Mutating a minibinder against a DUF3392 protein

The surface this binder covers is mostly helical, with hydrophobic side chains alongside polar and charged ones. It belongs to a DUF3392 domain-containing protein from Gammaproteobacteria.

Target sequence: MDTLISLLAQAGHTFKPWLGEISLTIVACSLIIFGSDINHFLRRLLSGKNIFIRTSAFILVNSFGYGLLLIKVSPWLTQQLSTIPSQWMFISVITTFIVIGLWAQKTRHY

Starting binder, with 71 residues and three helices: PPSLLEQRASLFVARAAAAKAGDEEKVFAVGGRLGLVQVEIMDAGADDDEEAVKYLNHQAMKQVFKVVFSQ

Computed backbone of the complex, before any changes:
């Protein structure tokens, strides 16, 4: 128990200098995967609108919506990760990337 | 010329690289091009090929990891 906790804390300590990069990667990969779901939802909301309205909405969402998420959420996530005890930090980061990877492999139509 | 899905994948990487560099204007500009490409993808049905989408998204995520951590 204590040896495992020590190893996890050491791994978490190694991650601390890289929290900015880790956070940016998490947000960027999430937008790649979950952005597909959000974009399909947006297409349904705009069903029946002309091409001009649909195209403008997608430009605004992908430029300012997702862009602001990338710019603002990444530093916020870095701050939140820095407050996690080192043993939980490693687990949290690895779990997050595993979830993203599994979601990326999921077949949408079942 | 690269396919729509390949264009989108390269734009995902460019957006992450711009964000790493702190170039907010480029993040928004690349995002705008992503929106245009996304409309074209959905109108052409290019994302019906789930395996191609999965493959290119995985390649894009690997390149994002490389770009973010190398610089």
């Amino acid at each position: 128990m204590d040896t495992l906790i020590s190893l996890l804390a050491q791994a978490g300590h190694t991650f601390k200098p890289w929290l900015g990069e880790i956070s940016l990667t998490i947000v960027a990969c999430s937008l790649i995967i979950f952005g597909s779901d959000i974009n399909h939802f947006l297409r349904r909301l705009l069903s029946g609108k002309n091409i001009f309205i649909r195209t403008s909405a997608f430009i605004l969402v992908n430029s300012f919506g997702y862009g602001l998420l990338l710019i603002k959420v990444s530093p916020w996530l870095t701050q939140q990760l820095s407050t996690i005890p080192s043993q939980w930090m490693f687990i949290s980061v690895i779990t997050t990337f595993i979830v993203i990877g599994l979601w990326a492999q999921k077949t949408r139509h079942y | 010329p690269p396919s729509l899905l390949e264009q989108r994948a390269s734009l995902f990487v460019a957006r992450a690289a711009a964000a790493k560099a702190g170039d907010e204007e480029k993040v928004f500009a690349v995002g705008g091009r992503l929106g245009l490409v996304q409309v074209e993808i959905m109108d052409a049905g290019a994302d019906d090929d789930e395996e191609a989408v999965k493959y290119l998204n995985h390649q894009a995520m690997k390149q994002v990891f490389k770009v973010v951590f190398s610089q």

All structures and binding outcomes here are computational estimates, and none has been measured. Each trial mutates one binder residue in the baseline, the best design so far. The contact partners named are always target residues.

1. Q: Binder Phe69, in helix 3, rests against Trp18, Glu21 and Ile22. Which way does p.Phe69Leu move binding? A: Predicted binding deteriorates. Leucine keeps Glu21 and Ile22 but loses Trp18, suggesting that the aromatic ring supplies useful reach. Binder Lys54 also loses its hydrogen bond to the Gln105 backbone.

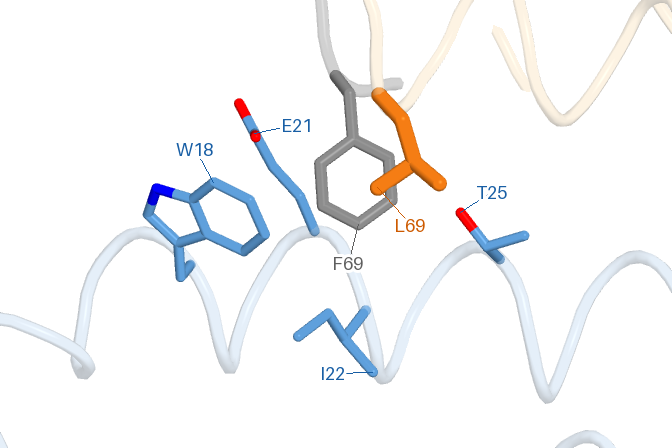
p.Phe69Leu, with the old side chain gray, the new one orange, and target Trp18, Glu21, Ile22 and Thr25 blue. Dashes in these pictures mark polar contacts in a single prediction; a bond that most other predictions lack is treated as absent in the text.

2. Q: Binder Glu50, in helix 3, only grazes Arg108 and His109. Does p.Glu50Gln reduce affinity? A: No, predicted affinity seems steady, and the baseline stays. Glutamine lies against Arg108 and hydrogen-bonds to its backbone, perhaps gaining no more than it gives up with water.

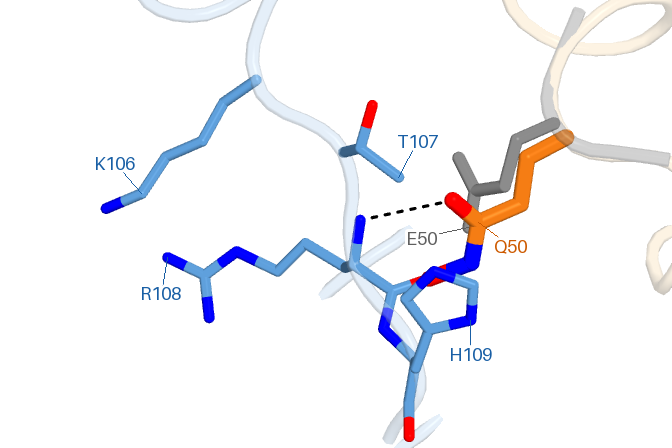
p.Glu50Gln with target Lys106, Thr107, Arg108 and His109.

3. Q: Binder Leu36, in helix 2, leans on Ile59. Is p.Leu36Asp favourable for binding? A: No, it is predicted to be unfavourable. Aspartate hardly reaches Thr55 and Ile59, and its charge probably suits this hydrophobic spot poorly.

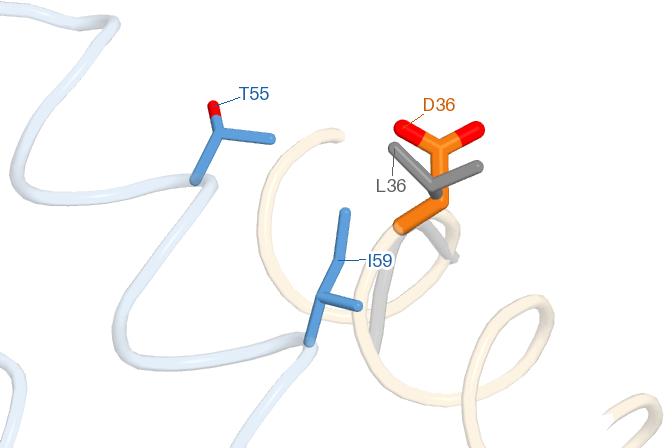
p.Leu36Asp with target Thr55 and Ile59.

4. Q: Binder Ala19, in helix 1, sits against Leu24 and Leu70. How does binding change with p.Ala19Ile? A: Modelled binding deteriorates. Isoleucine keeps both partners, but binder Lys20 loses contact with Leu24, so the added bulk may disturb a close fit.

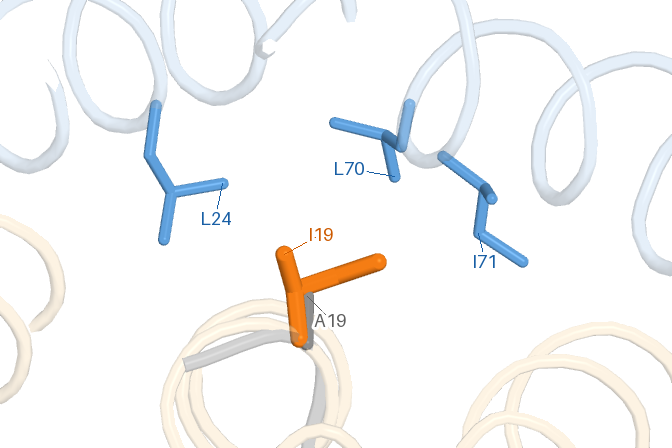
p.Ala19Ile with target Leu24, Leu70 and Ile71.

5. Q: Binder His58, in helix 3, brushes Ala104 and Gln105. Does p.His58Thr reduce affinity? A: No, predicted affinity seems to increase, and this variant becomes the baseline. Threonine only skims Gln105, so the contacts do not explain the gain.

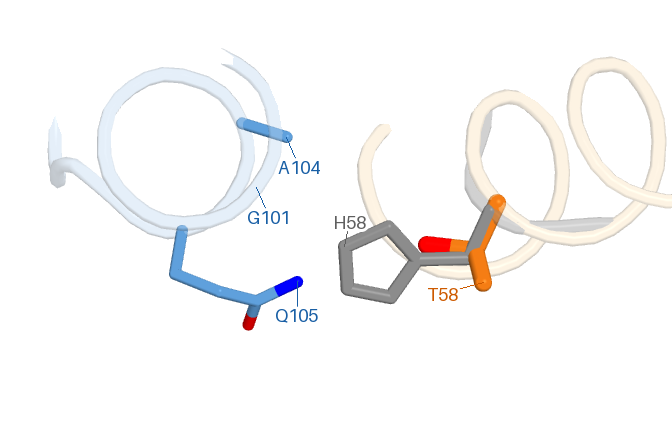
p.His58Thr with target Gly101, Ala104 and Gln105.

6. Q: Binder Phe69 meets Trp18, Glu21 and Ile22. Could you say whether p.Phe69Ala favours binding? A: The prediction is unfavourable. Alanine retains just a faint contact with Trp18. As with leucine, lost packing is the likely cost.

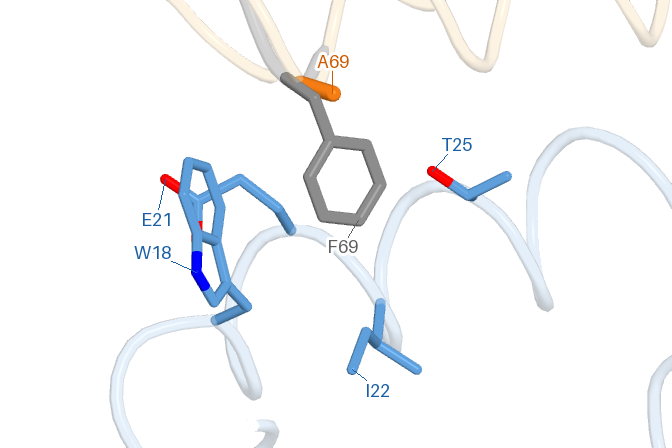
p.Phe69Ala with target Trp18, Glu21, Ile22 and Thr25.

7. Q: Binder Phe12, in helix 1, lies against Ile32. In which direction does p.Phe12Ile shift binding? A: Computed binding deteriorates sharply. Isoleucine still meets Ile32, and binder Arg8, Arg15 and Gln38 gain hydrogen bonds, but binder Asp43 loses a salt bridge to Arg43. Replacing the flat ring may alter how the binder seats.

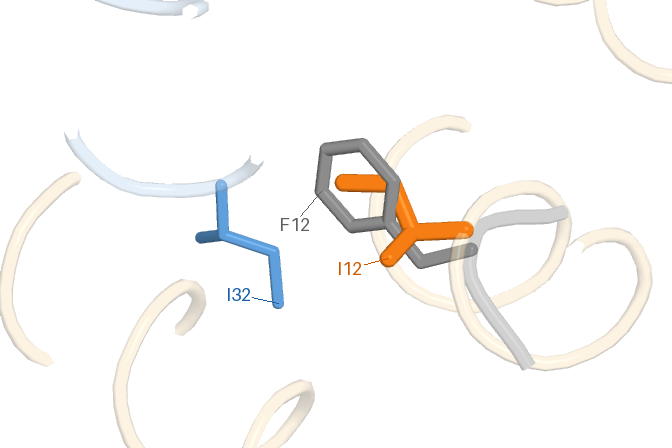
p.Phe12Ile with target Ile32.

8. Q: Binder Val39, in helix 2, contacts Phe58. Does p.Val39Met lower affinity? A: No, modelled affinity seems steady, and valine stays. Methionine reaches Arg54 and Thr55 as well, but the cost of ordering a flexible side chain may cancel the benefit.

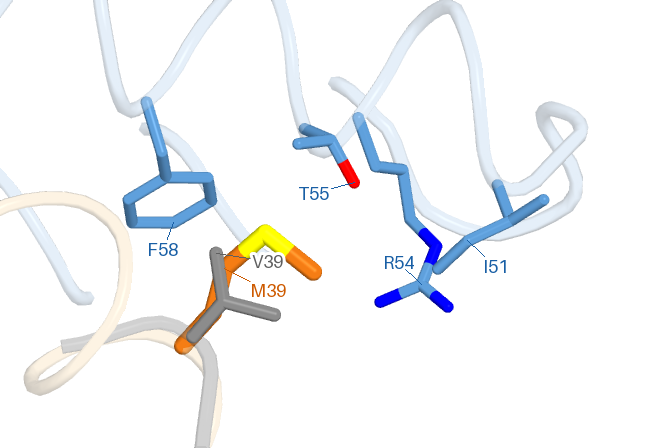
p.Val39Met with target Ile51, Arg54, Thr55 and Phe58.

9. Q: Binder Phe28, in helix 2, nestles among Phe64, Gly67, Leu68 and Ile71, and its backbone hydrogen-bonds to Ser63. Is p.Phe28Trp favourable? A: No, it is predicted to be strongly unfavourable. Tryptophan keeps these contacts and also presses on Ser63, while binder Asp43 loses its bridge to Arg43 and binder Asp47 its hydrogen bond to His40. The larger ring may displace the helix.

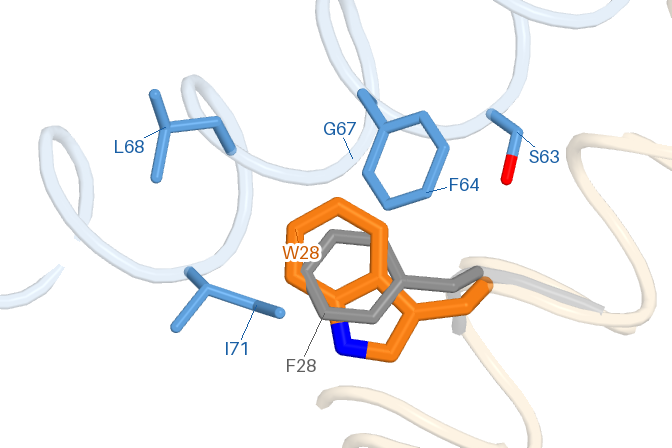
p.Phe28Trp with target Ser63, Phe64, Gly67, Leu68 and Ile71.

10. Q: Binder Met61, in helix 3, covers Cys29, Ile32 and Ile33. What happens to binding with p.Met61Gln? A: Predicted binding deteriorates greatly. Glutamine loses Ile33, and binder Asp43, Asp47 and Lys54 each lose a polar link. An amide is probably a poor substitute for methionine on this nonpolar patch.

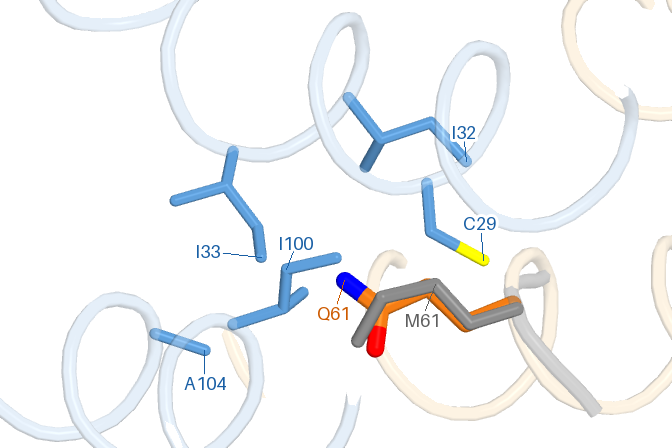
p.Met61Gln with target Cys29, Ile32, Ile33, Ile100 and Ala104.

11. Q: Binder Gln38, in helix 2, touches Asn39 and Phe58. Does p.Gln38Ser reduce affinity? A: Yes, computed affinity seems to decrease. Serine keeps only Phe58, and binder Met42 and Asp43 lose contacts around His40 and Arg43. The longer side chain may support this whole stretch.

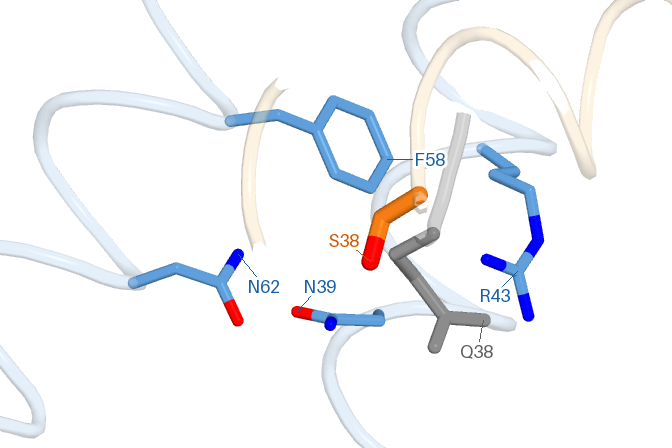
p.Gln38Ser with target Asn39, Arg43, Phe58 and Asn62.

12. Q: Binder Phe12 rests on Ile32. Would p.Phe12Leu be favourable for binding? A: No, it is modelled as unfavourable. Like isoleucine, leucine keeps Ile32, and hydrogen bonds appear elsewhere while binder Asp43 parts from Arg43. The penalty is smaller than with isoleucine, but both results suggest that the ring's shape matters.

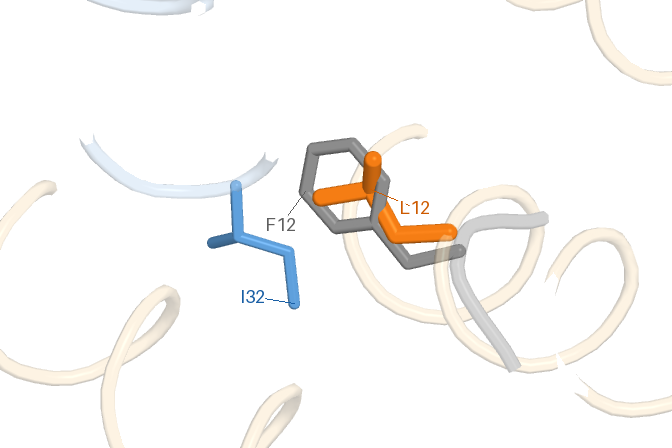
p.Phe12Leu with target Ile32.

13. Q: Binder Met42, in helix 2, spans Asn39, His40, Arg43 and Phe58, and its backbone hydrogen-bonds to Arg43. Which way does p.Met42Ala move binding? A: Modelled binding deteriorates. Alanine keeps only the Arg43 contacts. Binder Asp48 replaces binder Asp43 in bridging to Arg43, and binder Val39 reaches Arg54, apparently without making up for the lost packing.

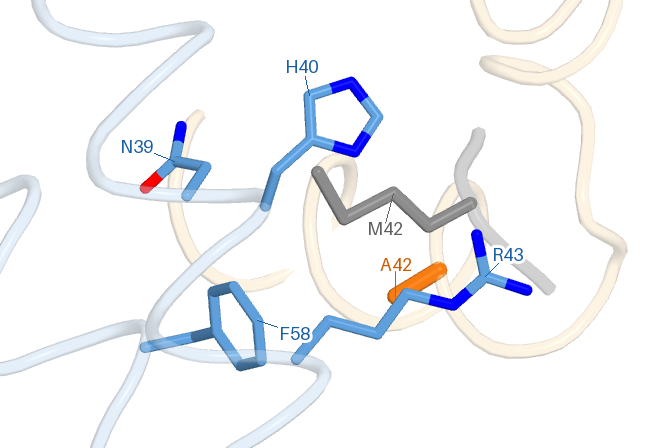
p.Met42Ala with target Asn39, His40, Arg43 and Phe58.

14. Q: Binder Glu50 now just grazes Arg108. Does p.Glu50Gly reduce affinity? A: Yes, predicted affinity seems to fall steeply. Glycine makes no lasting contact, and binder Asp43 loses its bridge to Arg43. Glycine's flexibility may destabilize helix 3.

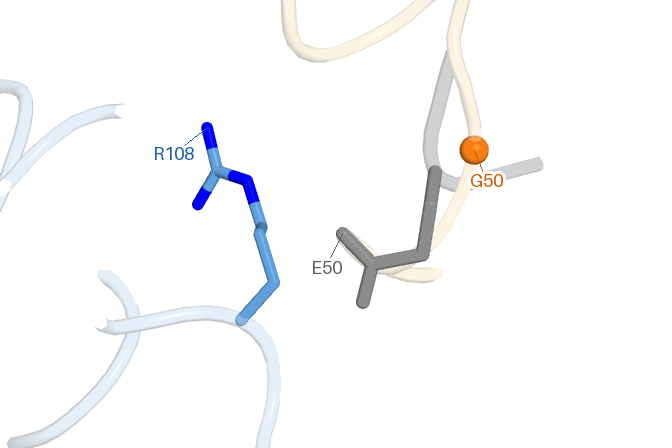
p.Glu50Gly with target Arg108.

15. Q: Binder Met42 lies across Asn39, His40, Arg43 and Phe58. Could you say whether p.Met42Ser is favourable? A: It is computed to be unfavourable. Serine, like alanine, holds only Arg43. Binder Gln38 and Val39 gain contacts, while binder Asp43 and Asp47 each lose a polar link. Methionine's reach again seems to matter.

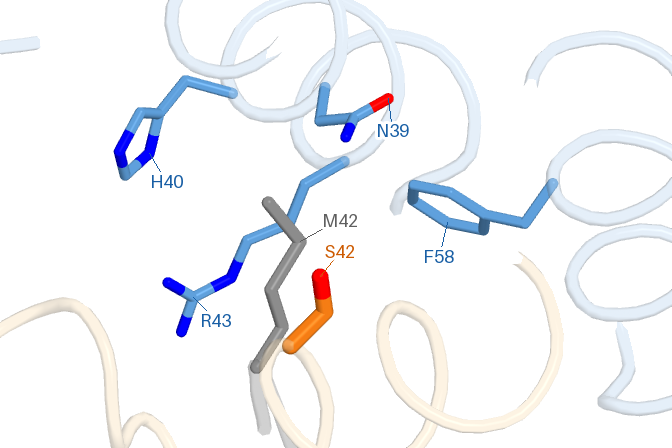
p.Met42Ser with target Asn39, His40, Arg43 and Phe58.

16. Q: Binder Glu50 has only a glancing contact with Arg108. How does binding change with p.Glu50Asp? A: Predicted binding improves, and the mutation joins p.His58Thr in the baseline. Aspartate settles against Thr107, and binder Asp47 gains packing against His40. The shorter acid may fit better beside this target loop.

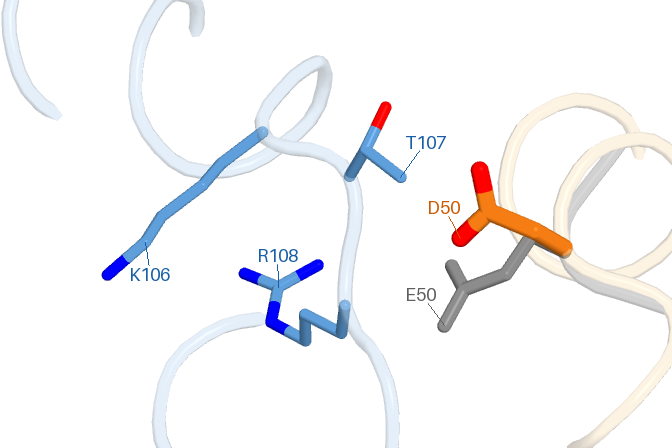
p.Glu50Asp with target Lys106, Thr107 and Arg108.

17. Q: Binder Leu36 contacts Ile59. Does p.Leu36Ile lower affinity? A: No, computed affinity seems steady, and leucine stays. Isoleucine also meets Ile59. Given the aspartate result here, hydrophobic character probably matters more than exact shape.

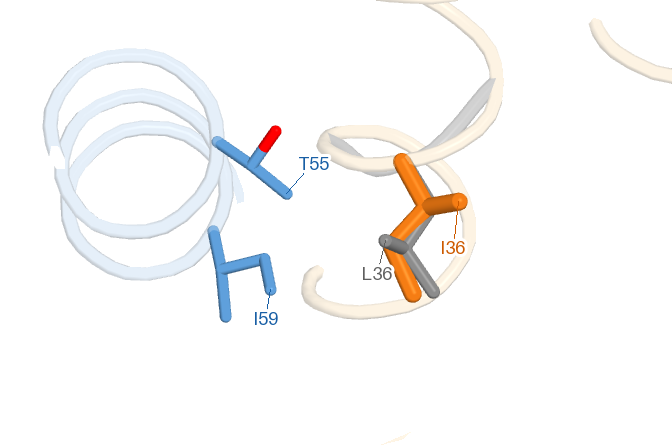
p.Leu36Ile with target Thr55 and Ile59.

18. Q: Binder Gly31, in helix 2, lightly touches Asn62 and Ser63. Is p.Gly31Ser favourable for binding? A: No, the prediction is strongly unfavourable. The new serine presses on target Ser63, whose hydrogen bond moves from the backbone of binder Phe28 to that of binder Gly32. Binder Thr58 gains a hydrogen bond to Gln105, but binder Asp43 loses Arg43. Even a small side chain may shift closely apposed helices.

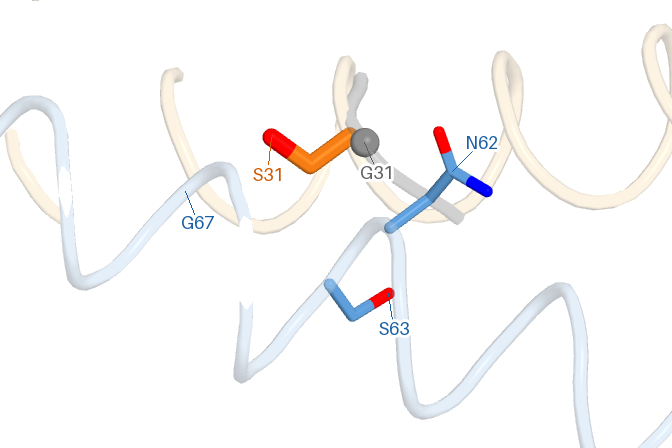
p.Gly31Ser with target Asn62, Ser63 and Gly67.

19. Q: Binder Asp43, in helix 2, forms salt bridges with Arg43 and Arg54. In which direction does p.Asp43Ser shift binding? A: Modelled binding deteriorates sharply. Serine has no stable partner, probably because it lacks the charge that engages both arginines.

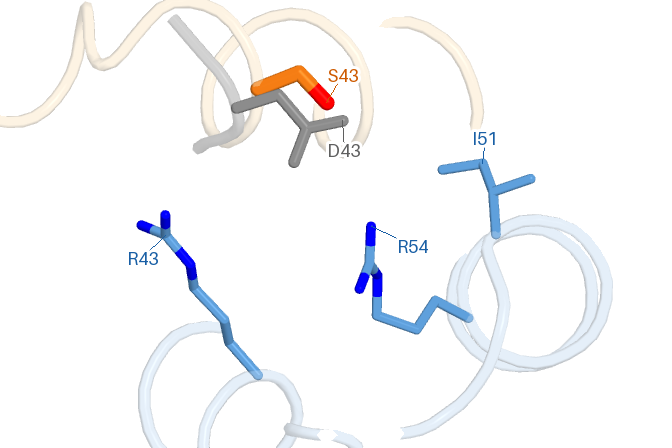
p.Asp43Ser with target Arg43, Ile51 and Arg54.

The best design carries p.His58Thr+p.Glu50Asp. It is predicted to bind far better than the starting design, and its interface is modelled with confidence.

Final sequence: PPSLLEQRASLFVARAAAAKAGDEEKVFAVGGRLGLVQVEIMDAGADDDDEAVKYLNTQAMKQVFKVVFSQ

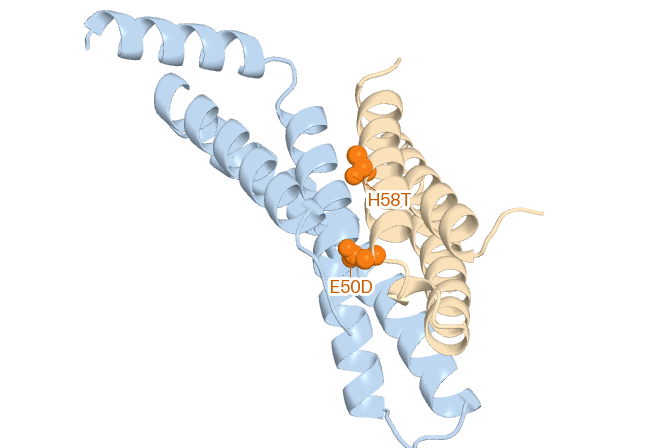
The final complex, with the target pale blue, the binder pale orange, and binder Thr58 and Asp50 side chains as orange spheres.

For this target, the predictions favour well-fitted hydrophobic side chains on all three binder helices: Phe12 on target Ile32, Phe28 near target Phe64, and Phe69 on target Trp18. They also favour long methionines at binder positions 42 and 61, leucine or isoleucine at 36, and small residues at 19 and 31, namely alanine and glycine. Position 39 accepts valine or methionine.

Among the binder's polar residues, the predictions favour Asp43 facing the target's arginines, Gln38 beside target Asn39, Asp50 beside target Thr107, and threonine at 58. They disfavour putting polar groups on the hydrophobic patches, enlarging residues 19, 28 or 31, trimming the side chains that carry the packing, removing the charge at 43, and placing glycine at 50.